# A nanobody against a bacterial four-helix bundle

A phenylalanine on one of the target's helices is the landmark of this site. It belongs to a hydrophobic strip of leucine, isoleucine and valine side chains, with charged residues along its borders. The target is a bacterial four-helix bundle protein, and the binder is a nanobody (VHH).

Target sequence: MKRQSDENNPVLTKSYDFALKIIEVYKILSDNKEYVLSKQVLRSGTSIGANVEEGIGGHTLRDFAAKFSIAYKEARESKYWLRLLRDSNYLKPEIANTRINDCEELIRLIGAILRTTKQKIADEEKKKNTKNTE

Starting nanobody: QVQLAESGGGLVQAGGSLRLSCAASGRTDGILEMGWFRQAPGKERDFVAGIDVIAGSTYYADSVKGRFTITRDNYKNTLYLQMDSLKPEDTAVYYCKGSIFDADTIRFYDVWGQGTLVTVSS

In silico complex, binder last:
Amino acid sequence: MKRQSDENNPVLTKSYDFALKIIEVYKILSDNKEYVLSKQVLRSGTSIGANVEEGIGGHTLRDFAAKFSIAYKEARESKYWLRLLRDSNYLKPEIANTRINDCEELIRLIGAILRTTKQKIADEEKKKNTKNTE
Amino acid sequence: QVQLAESGGGLVQAGGSLRLSCAASGRTDGILEMGWFRQAPGKERDFVAGIDVIAGSTYYADSVKGRFTITRDNYKNTLYLQMDSLKPEDTAVYYCKGSIFDADTIRFYDVWGQGTLVTVSS
């Protein structure tokens, strides 16, 4: 297990680690001459962390929410590809199920962050509307 | 504006057990992850065990696997570390850590407790 450092952002850590594991899946599939679905899962699985990085690098709550929404969609797409690869026998169930679980953890983590973020956006909209009607 | 308070440290003989507690208070709805770290005199602070508060997944340093168990009481917002089969090498100050997302400031940050001393005598 990777030693936790002074990192203060678990979504960065988990999404990066997932991207590395997806690269491993891609290599397995490429070695077995699967070149189509493997590229799909590579793109979506590595895009989760890329969008998380972009969101953290942004300066507004709406930009953060937009980037994390993309990351959430990519995580759900990655889960879909992993399920297809498992159920089509391109990827052994023990490997695929572990990656699906990792992906579900990311979906839950990013979803929780998005829920908090969207609630804050909604509260700011409500505060503006209350001021306008006073 | 999360505060963490550890308790349960003390002196114990090798082979014994202790249970550490870490009570979280304040704005706890942003907690994403919690964990235990330890620092022996003259050494760096080392990871011991962690829990993803959202997913429930647990993680352990190799040196404590099978001996330590991390759990969390969601209702009490309290993190526990059950330490069994203690060795003199486990002697350290144990710190509770929380990883926080604050939507008000769009920031991720860590909060640490004050630490609790565990001494394992031979």

The structures are predictions, and every change in binding comes from a computational model scoring those interfaces, not from measurement. Numbering runs sequentially along each chain and follows no antibody scheme.

In the starting model, the nanobody's CDR3 lays Phe101, Ile106 and Phe108 around that landmark, target Phe64. CDR1 reaches target Pro10, while CDR2 faces target Lys14, Glu105 and Leu109. Mutations always refer to the nanobody, and each variant is compared with the working design, the best one up to that point.

## The CDR3 flank and the CDR2 loop

Y109G leaves predicted affinity essentially unchanged. The nanobody's Tyr109 only grazes target Asn8, and glycine does the same. An entire aromatic ring can go with little effect, which suggests that this position lies outside the useful interface. The starting sequence remains the working design.

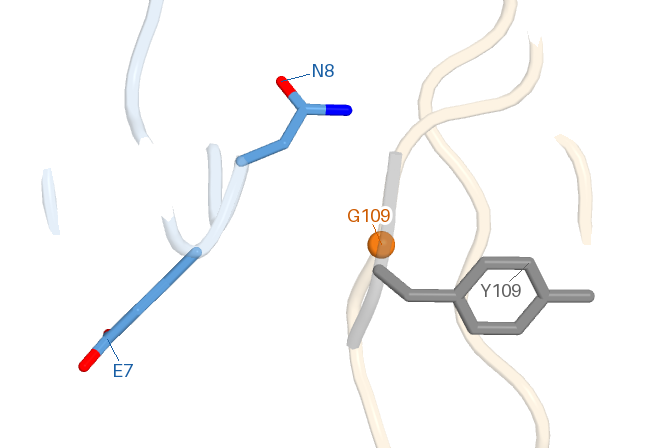
Y109G beside target Glu7 and Asn8, with the old side chain in gray, the new one in orange and target residues in blue. Here and below, any dashes link polar atoms that lie close in one sampled model; the text goes by what most predictions agree on, which may be fewer bonds.

With I54P, predicted affinity rises sharply, and the mutation is carried forward. Proline rests against the same target residues as isoleucine: Arg108, Leu109 and Ala112. Nearby, the nanobody's Tyr59 gains a hydrogen bond to target Glu105. The unchanged partners at position 54 do not explain so large a gain. Proline restricts the backbone, so it may hold CDR2 in a shape that suits this helix while still offering a nonpolar surface.

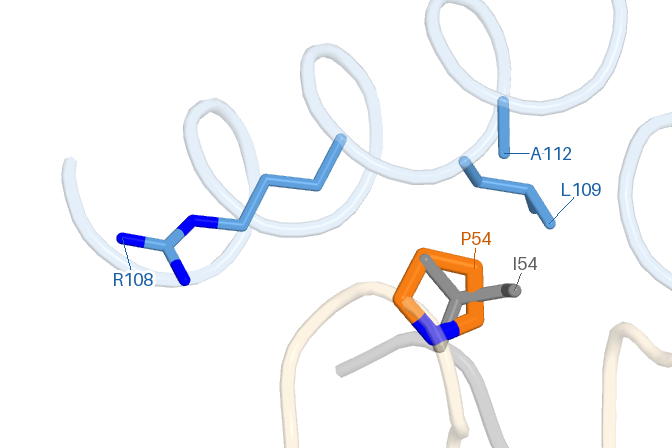
I54P with target Arg108, Leu109 and Ala112.

## The hydrophobic strip and its charged borders

F101N makes predicted affinity fall steeply. Phe101 of the nanobody lies across target Phe64, Ile113 and Thr116, whereas the asparagine variant cannot be placed on the target with confidence. A small amide is a poor substitute for a ring on such a surface, since it covers less and finds few partners for its polar atoms. The phenylalanine stays, and looks like an anchor.

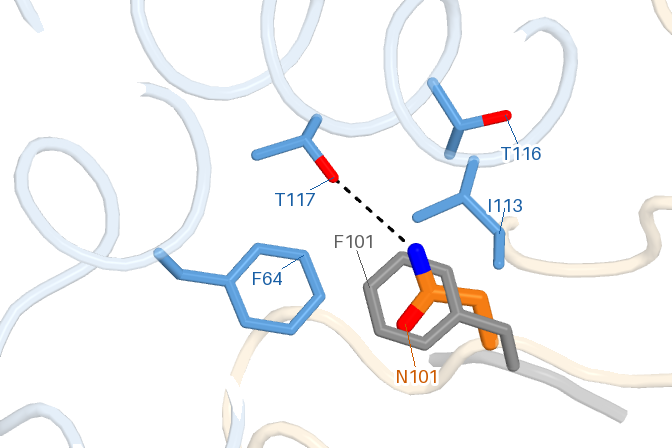
F101N with target Phe64, Ile113, Thr116 and Thr117.

Predicted affinity falls with D52G/S57W, and neither mutation is kept. The nanobody's Asp52 forms a salt bridge with target Lys14, though it also sits near the like charge of Glu105; glycine makes no lasting contact. Trp57 preserves the serine's hydrogen bond to target Glu105 and leans against that residue too. However, binder Pro54 loses target Leu109, Ala55 loses Glu105, and binder Glu33 comes close to that same acid. The loop seems less well seated, but either mutation could be responsible.

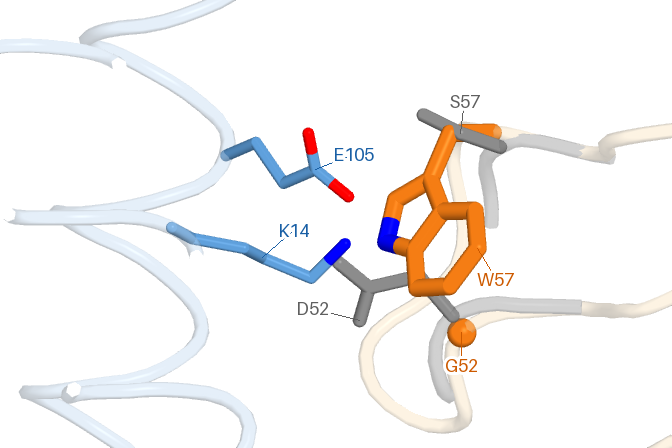
D52G/S57W with target Lys14 and Glu105.

For E33Y/F108K, the fall in predicted affinity is large. In the working design, Glu33 touches target Pro10 and pairs with Lys14, while Phe108 nestles among target Asn9, Val11, Ile56, Phe64 and Ile113. The variant has no reliable docked position and is dropped. Putting a charged lysine into that mostly nonpolar cluster is a plausible cause, but the salt bridge from position 33 is removed at the same time.

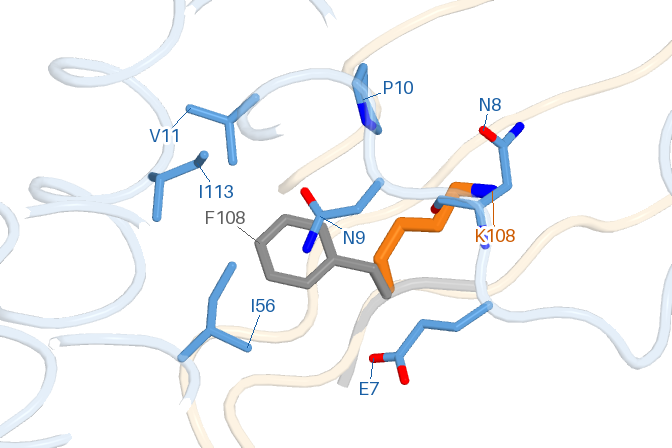
F108K, with the variant laid onto the earlier design's pose, among target residues including Asn9, Val11, Ile56 and Ile113.

A103W also sends predicted affinity far down. The nanobody's Ala103 sits against target Thr116 and Lys120, and with tryptophan the model no longer settles on a convincing complex. The likely reason is that the loop runs too close to the helix to accommodate an indole. Alanine is retained.

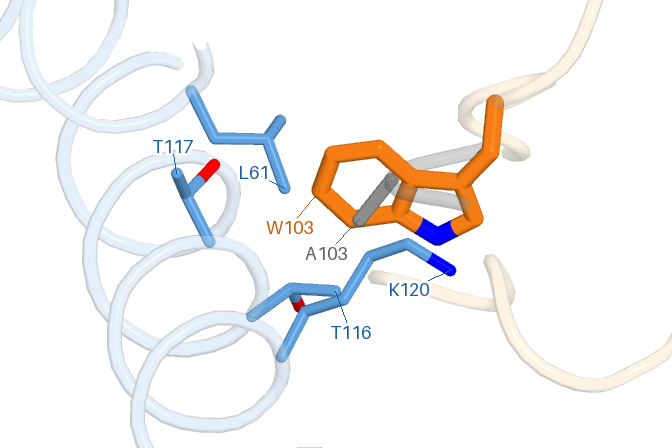
A103W with target Leu61, Thr116, Thr117 and Lys120.

F101T/R107K brings a large fall in predicted affinity and is set aside. Once more the ring against target Phe64, Ile113 and Thr116 is gone, and the pose becomes uncertain. The nanobody's Arg107 has no persistent target contact to lose, and lysine conserves its charge. The mutations are not separated here, but the earlier asparagine result points to the loss of Phe101 as the probable cause.

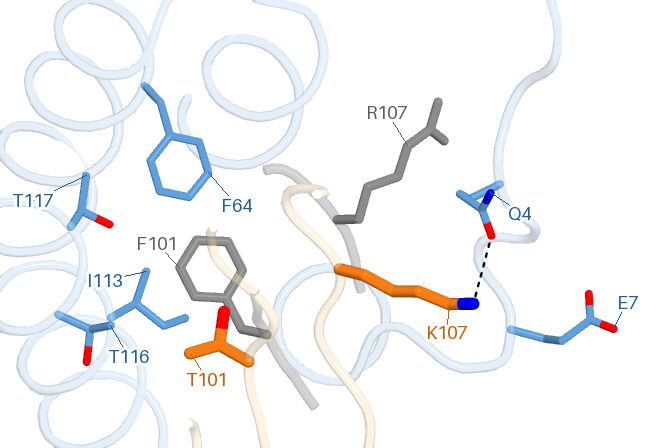
F101T/R107K with target residues including Phe64, Ile113, Thr116 and Thr117.

## Facing target Lys14 and Thr116

Predicted affinity rises with D52I, which joins the working design. Aspartate at this position is attracted to target Lys14 but repelled by Glu105. Isoleucine gives up the salt bridge and lies against both residues, whose side chains offer nonpolar methylene groups beneath their charged tips. The gain probably combines relief of repulsion with useful packing. Glycine also removed the charge but supplied no packing, which fits this reading, although that variant carried a second mutation.

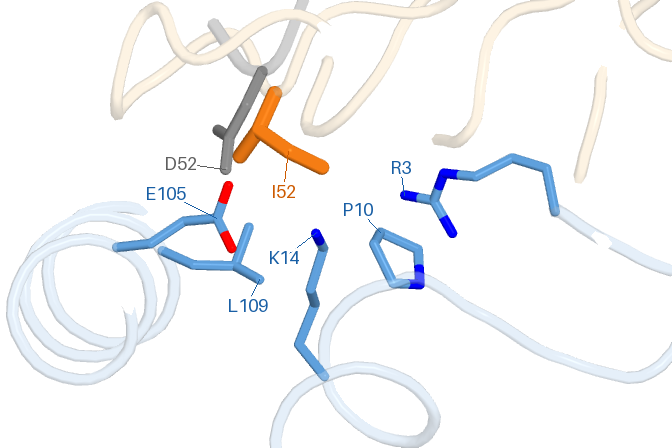
D52I with target residues including Pro10, Lys14, Glu105 and Leu109.

A103V/D110S gives a rise in predicted affinity, and both mutations are adopted. Val103 keeps the alanine's contacts with target Thr116 and Lys120 and extends to Thr117. Binder position 110 stays peripheral, brushing target Ser5 as aspartate and Asn8 as serine. Valine is the more obvious contributor, apparently filling a space too small for tryptophan, but a contribution from removing the acid at 110 cannot be excluded.

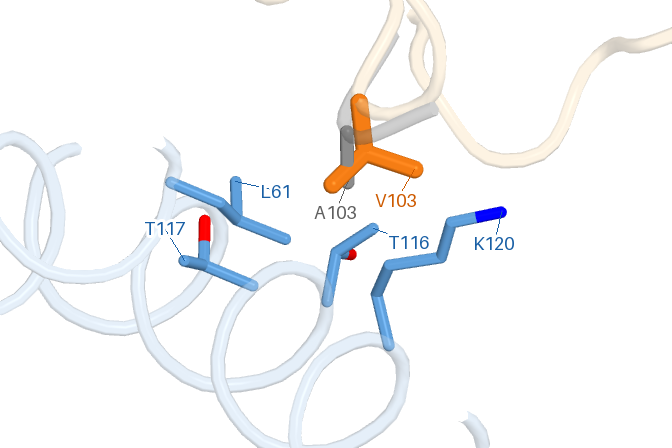
A103V with target Leu61, Thr116, Thr117 and Lys120.

## CDR3 along target Leu61 and Val11

I106Q makes no appreciable difference to predicted affinity. The nanobody's Ile106 contacts target Thr60, Leu61 and Phe64. Glutamine keeps only Leu61 as a partner, but also forms a hydrogen bond to its backbone. The polar interaction may compensate for the lost packing, which is reasonable where the hydrophobic strip meets a target loop. Isoleucine stays in the working design.

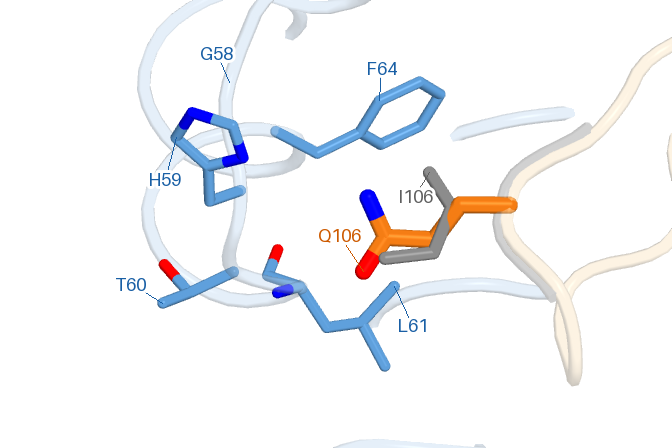
I106Q with target Gly58, His59, Thr60, Leu61 and Phe64.

Predicted affinity holds about level with D104E/F108L, so the pair is not adopted. Glu104 maintains the aspartate's salt bridge to target Lys120 and adds some packing there. Leu108 keeps target Asn9, Val11 and Ile56, but exchanges Phe64 and Ile113 for Ser5 and Leu12, and its backbone hydrogen-bonds to Ser5 and Asp6. Elsewhere, binder Ile52 gains target Pro10 as Leu32 loses it, and Phe101 touches Thr116 again. These gains and losses appear to balance. In this combination at least, position 108 accepts a nonpolar side chain that is not aromatic.

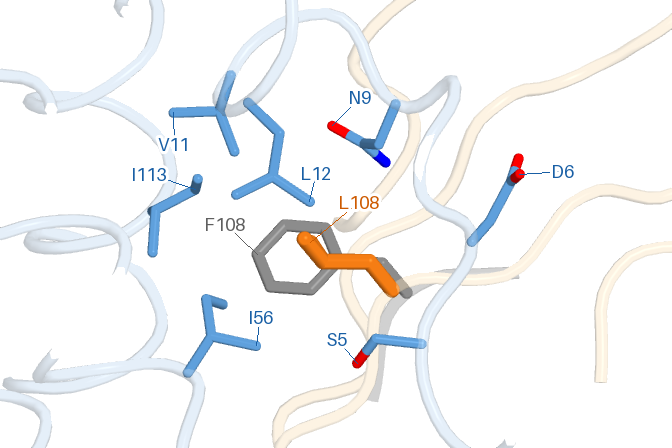
F108L with target residues including Ser5, Asp6, Val11, Leu12 and Ile56.

## CDR2 and CDR1 around target Leu109

I52D/P54I restores the starting CDR2, and predicted affinity falls a long way. Asp52 loses the isoleucine's contacts with target Lys14 and Glu105 without recovering its original salt bridge; binder Glu33 pairs with Lys14 instead. Ile54 reaches only target Ala112, where proline also met Arg108 and Leu109. Binder Ala55 loses target Arg108, and Tyr59 no longer lies against Lys14 and Glu105. The loop seems to have shifted, in keeping with the earlier gains from each separate mutation. Ile52 and Pro54 remain.

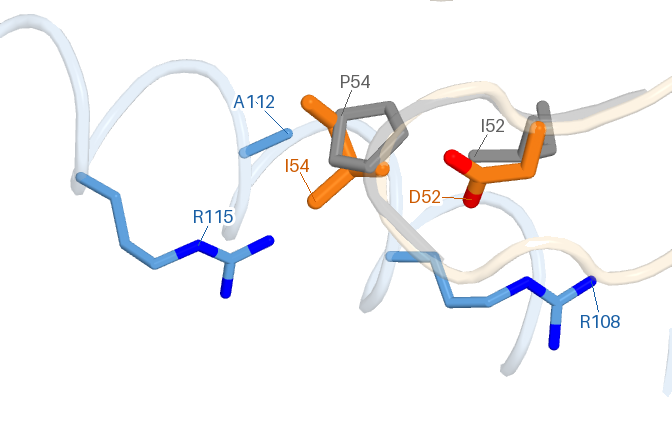
I52D/P54I, with the old binder laid onto the new pose, near target Arg108, Ala112 and Arg115.

With I52W, predicted affinity falls. Tryptophan keeps target Lys14 and reaches Pro10 and Leu109, but gives up Glu105. Its neighbours change as well: binder Ser57 settles against target Glu105, while Glu33 loses Pro10 and Tyr59 loses its packing against Lys14 and Glu105. The indole probably wins its new contacts by displacing others, so the more compact isoleucine is kept.

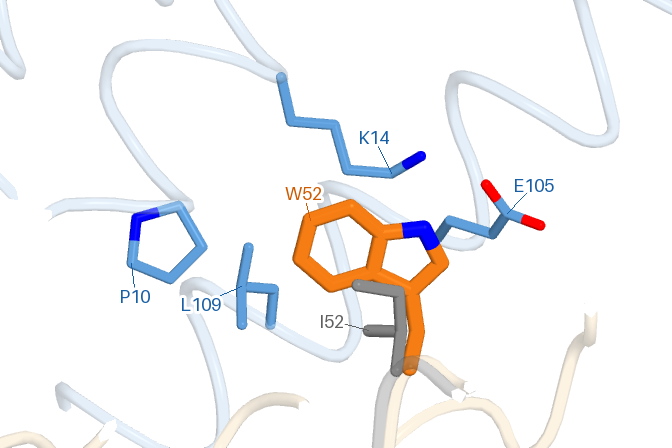
I52W with target Pro10, Lys14, Glu105 and Leu109.

L32V lowers predicted affinity and is not carried forward. Leu32, in CDR1, spans target Pro10, Leu109 and Ile113, and the shorter valine falls short of Ile113. Binder Tyr59 also loses its hydrogen bonds to target Lys14 and Glu105, along with its packing on the latter, although Ser57 gains contact there. The leucine's reach may therefore help to position the neighbouring loop as well as cover the hydrophobic strip.

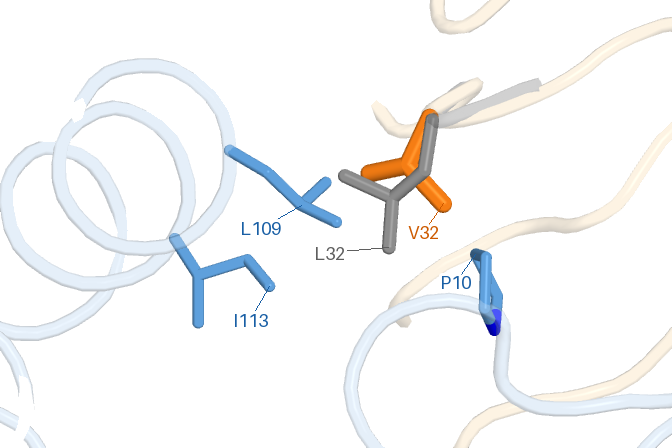
L32V with target Pro10, Leu109 and Ile113.

## The rim at target Lys120

D104S/R107M leaves predicted affinity about where it was, and the working design stands. Replacing Asp104 with serine reduces the salt bridge with target Lys120 to a glancing contact. Binder position 107 has no stable partner as either arginine or methionine, while Lys97 gains a hydrogen bond to the backbone of target Glu7. The salt bridge seems dispensable, perhaps because water competes for charges at the rim, though the other changes could mask a cost.

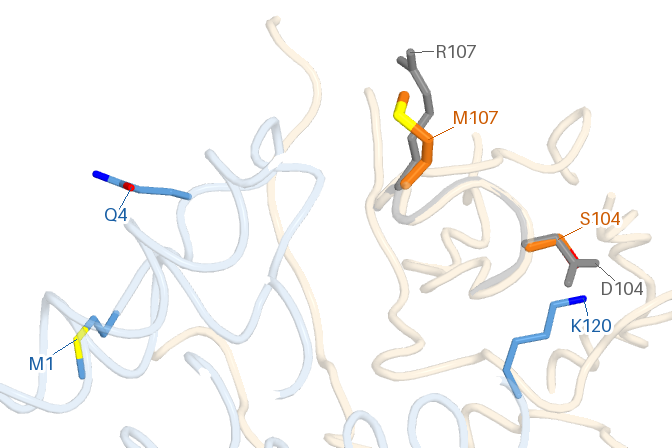
D104S/R107M with target Met1, Gln4 and Lys120.

## What this target asks of a binder

The best design overall carries D52I/I54P/A103V/D110S. Its predicted affinity is far above that of the starting nanobody, and its interface is modelled with confidence.

Final nanobody: QVQLAESGGGLVQAGGSLRLSCAASGRTDGILEMGWFRQAPGKERDFVAGIIVPAGSTYYADSVKGRFTITRDNYKNTLYLQMDSLKPEDTAVYYCKGSIFDVDTIRFYSVWGQGTLVTVSS

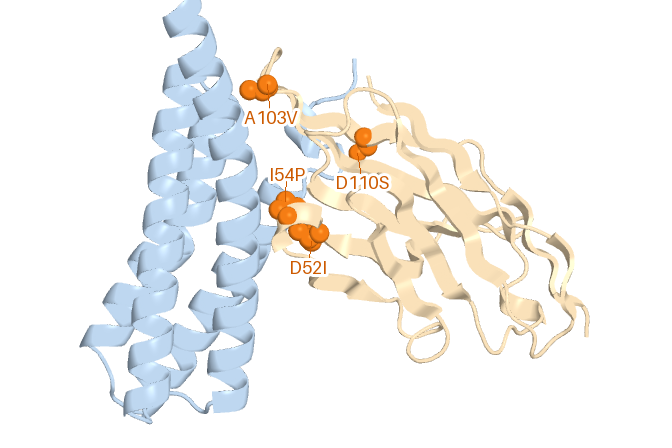
The whole final complex, with the target in pale blue, the binder in pale orange and the side chains that differ from the start as orange spheres.

The predictions favor thorough nonpolar coverage of the strip around target Phe64 and Ile113. That means phenylalanine at binder position 101, a leucine at 32 long enough to reach Ile113, and a sizeable hydrophobic residue at 108, either phenylalanine or possibly leucine. At 103, they favor a small nonpolar side chain against target Thr116 and Thr117, with valine in the best design.

In CDR2, the preference is for proline at 54 against target Arg108, Leu109 and Ala112, and for isoleucine at 52 against Lys14 and Glu105. Binder Ser57 and Tyr59 supply the hydrogen bonds to that charged patch. Binder positions 104, 106, 107 and 109 appear more forgiving, though changes there bring no predicted gain.

The predictions argue against small polar residues at 101, tryptophan at 52 or 103, a shorter side chain at 32 and, less certainly, a charge at 108. They also disfavor aspartate at 52, where a salt bridge to target Lys14 comes with an acidic neighbour, Glu105.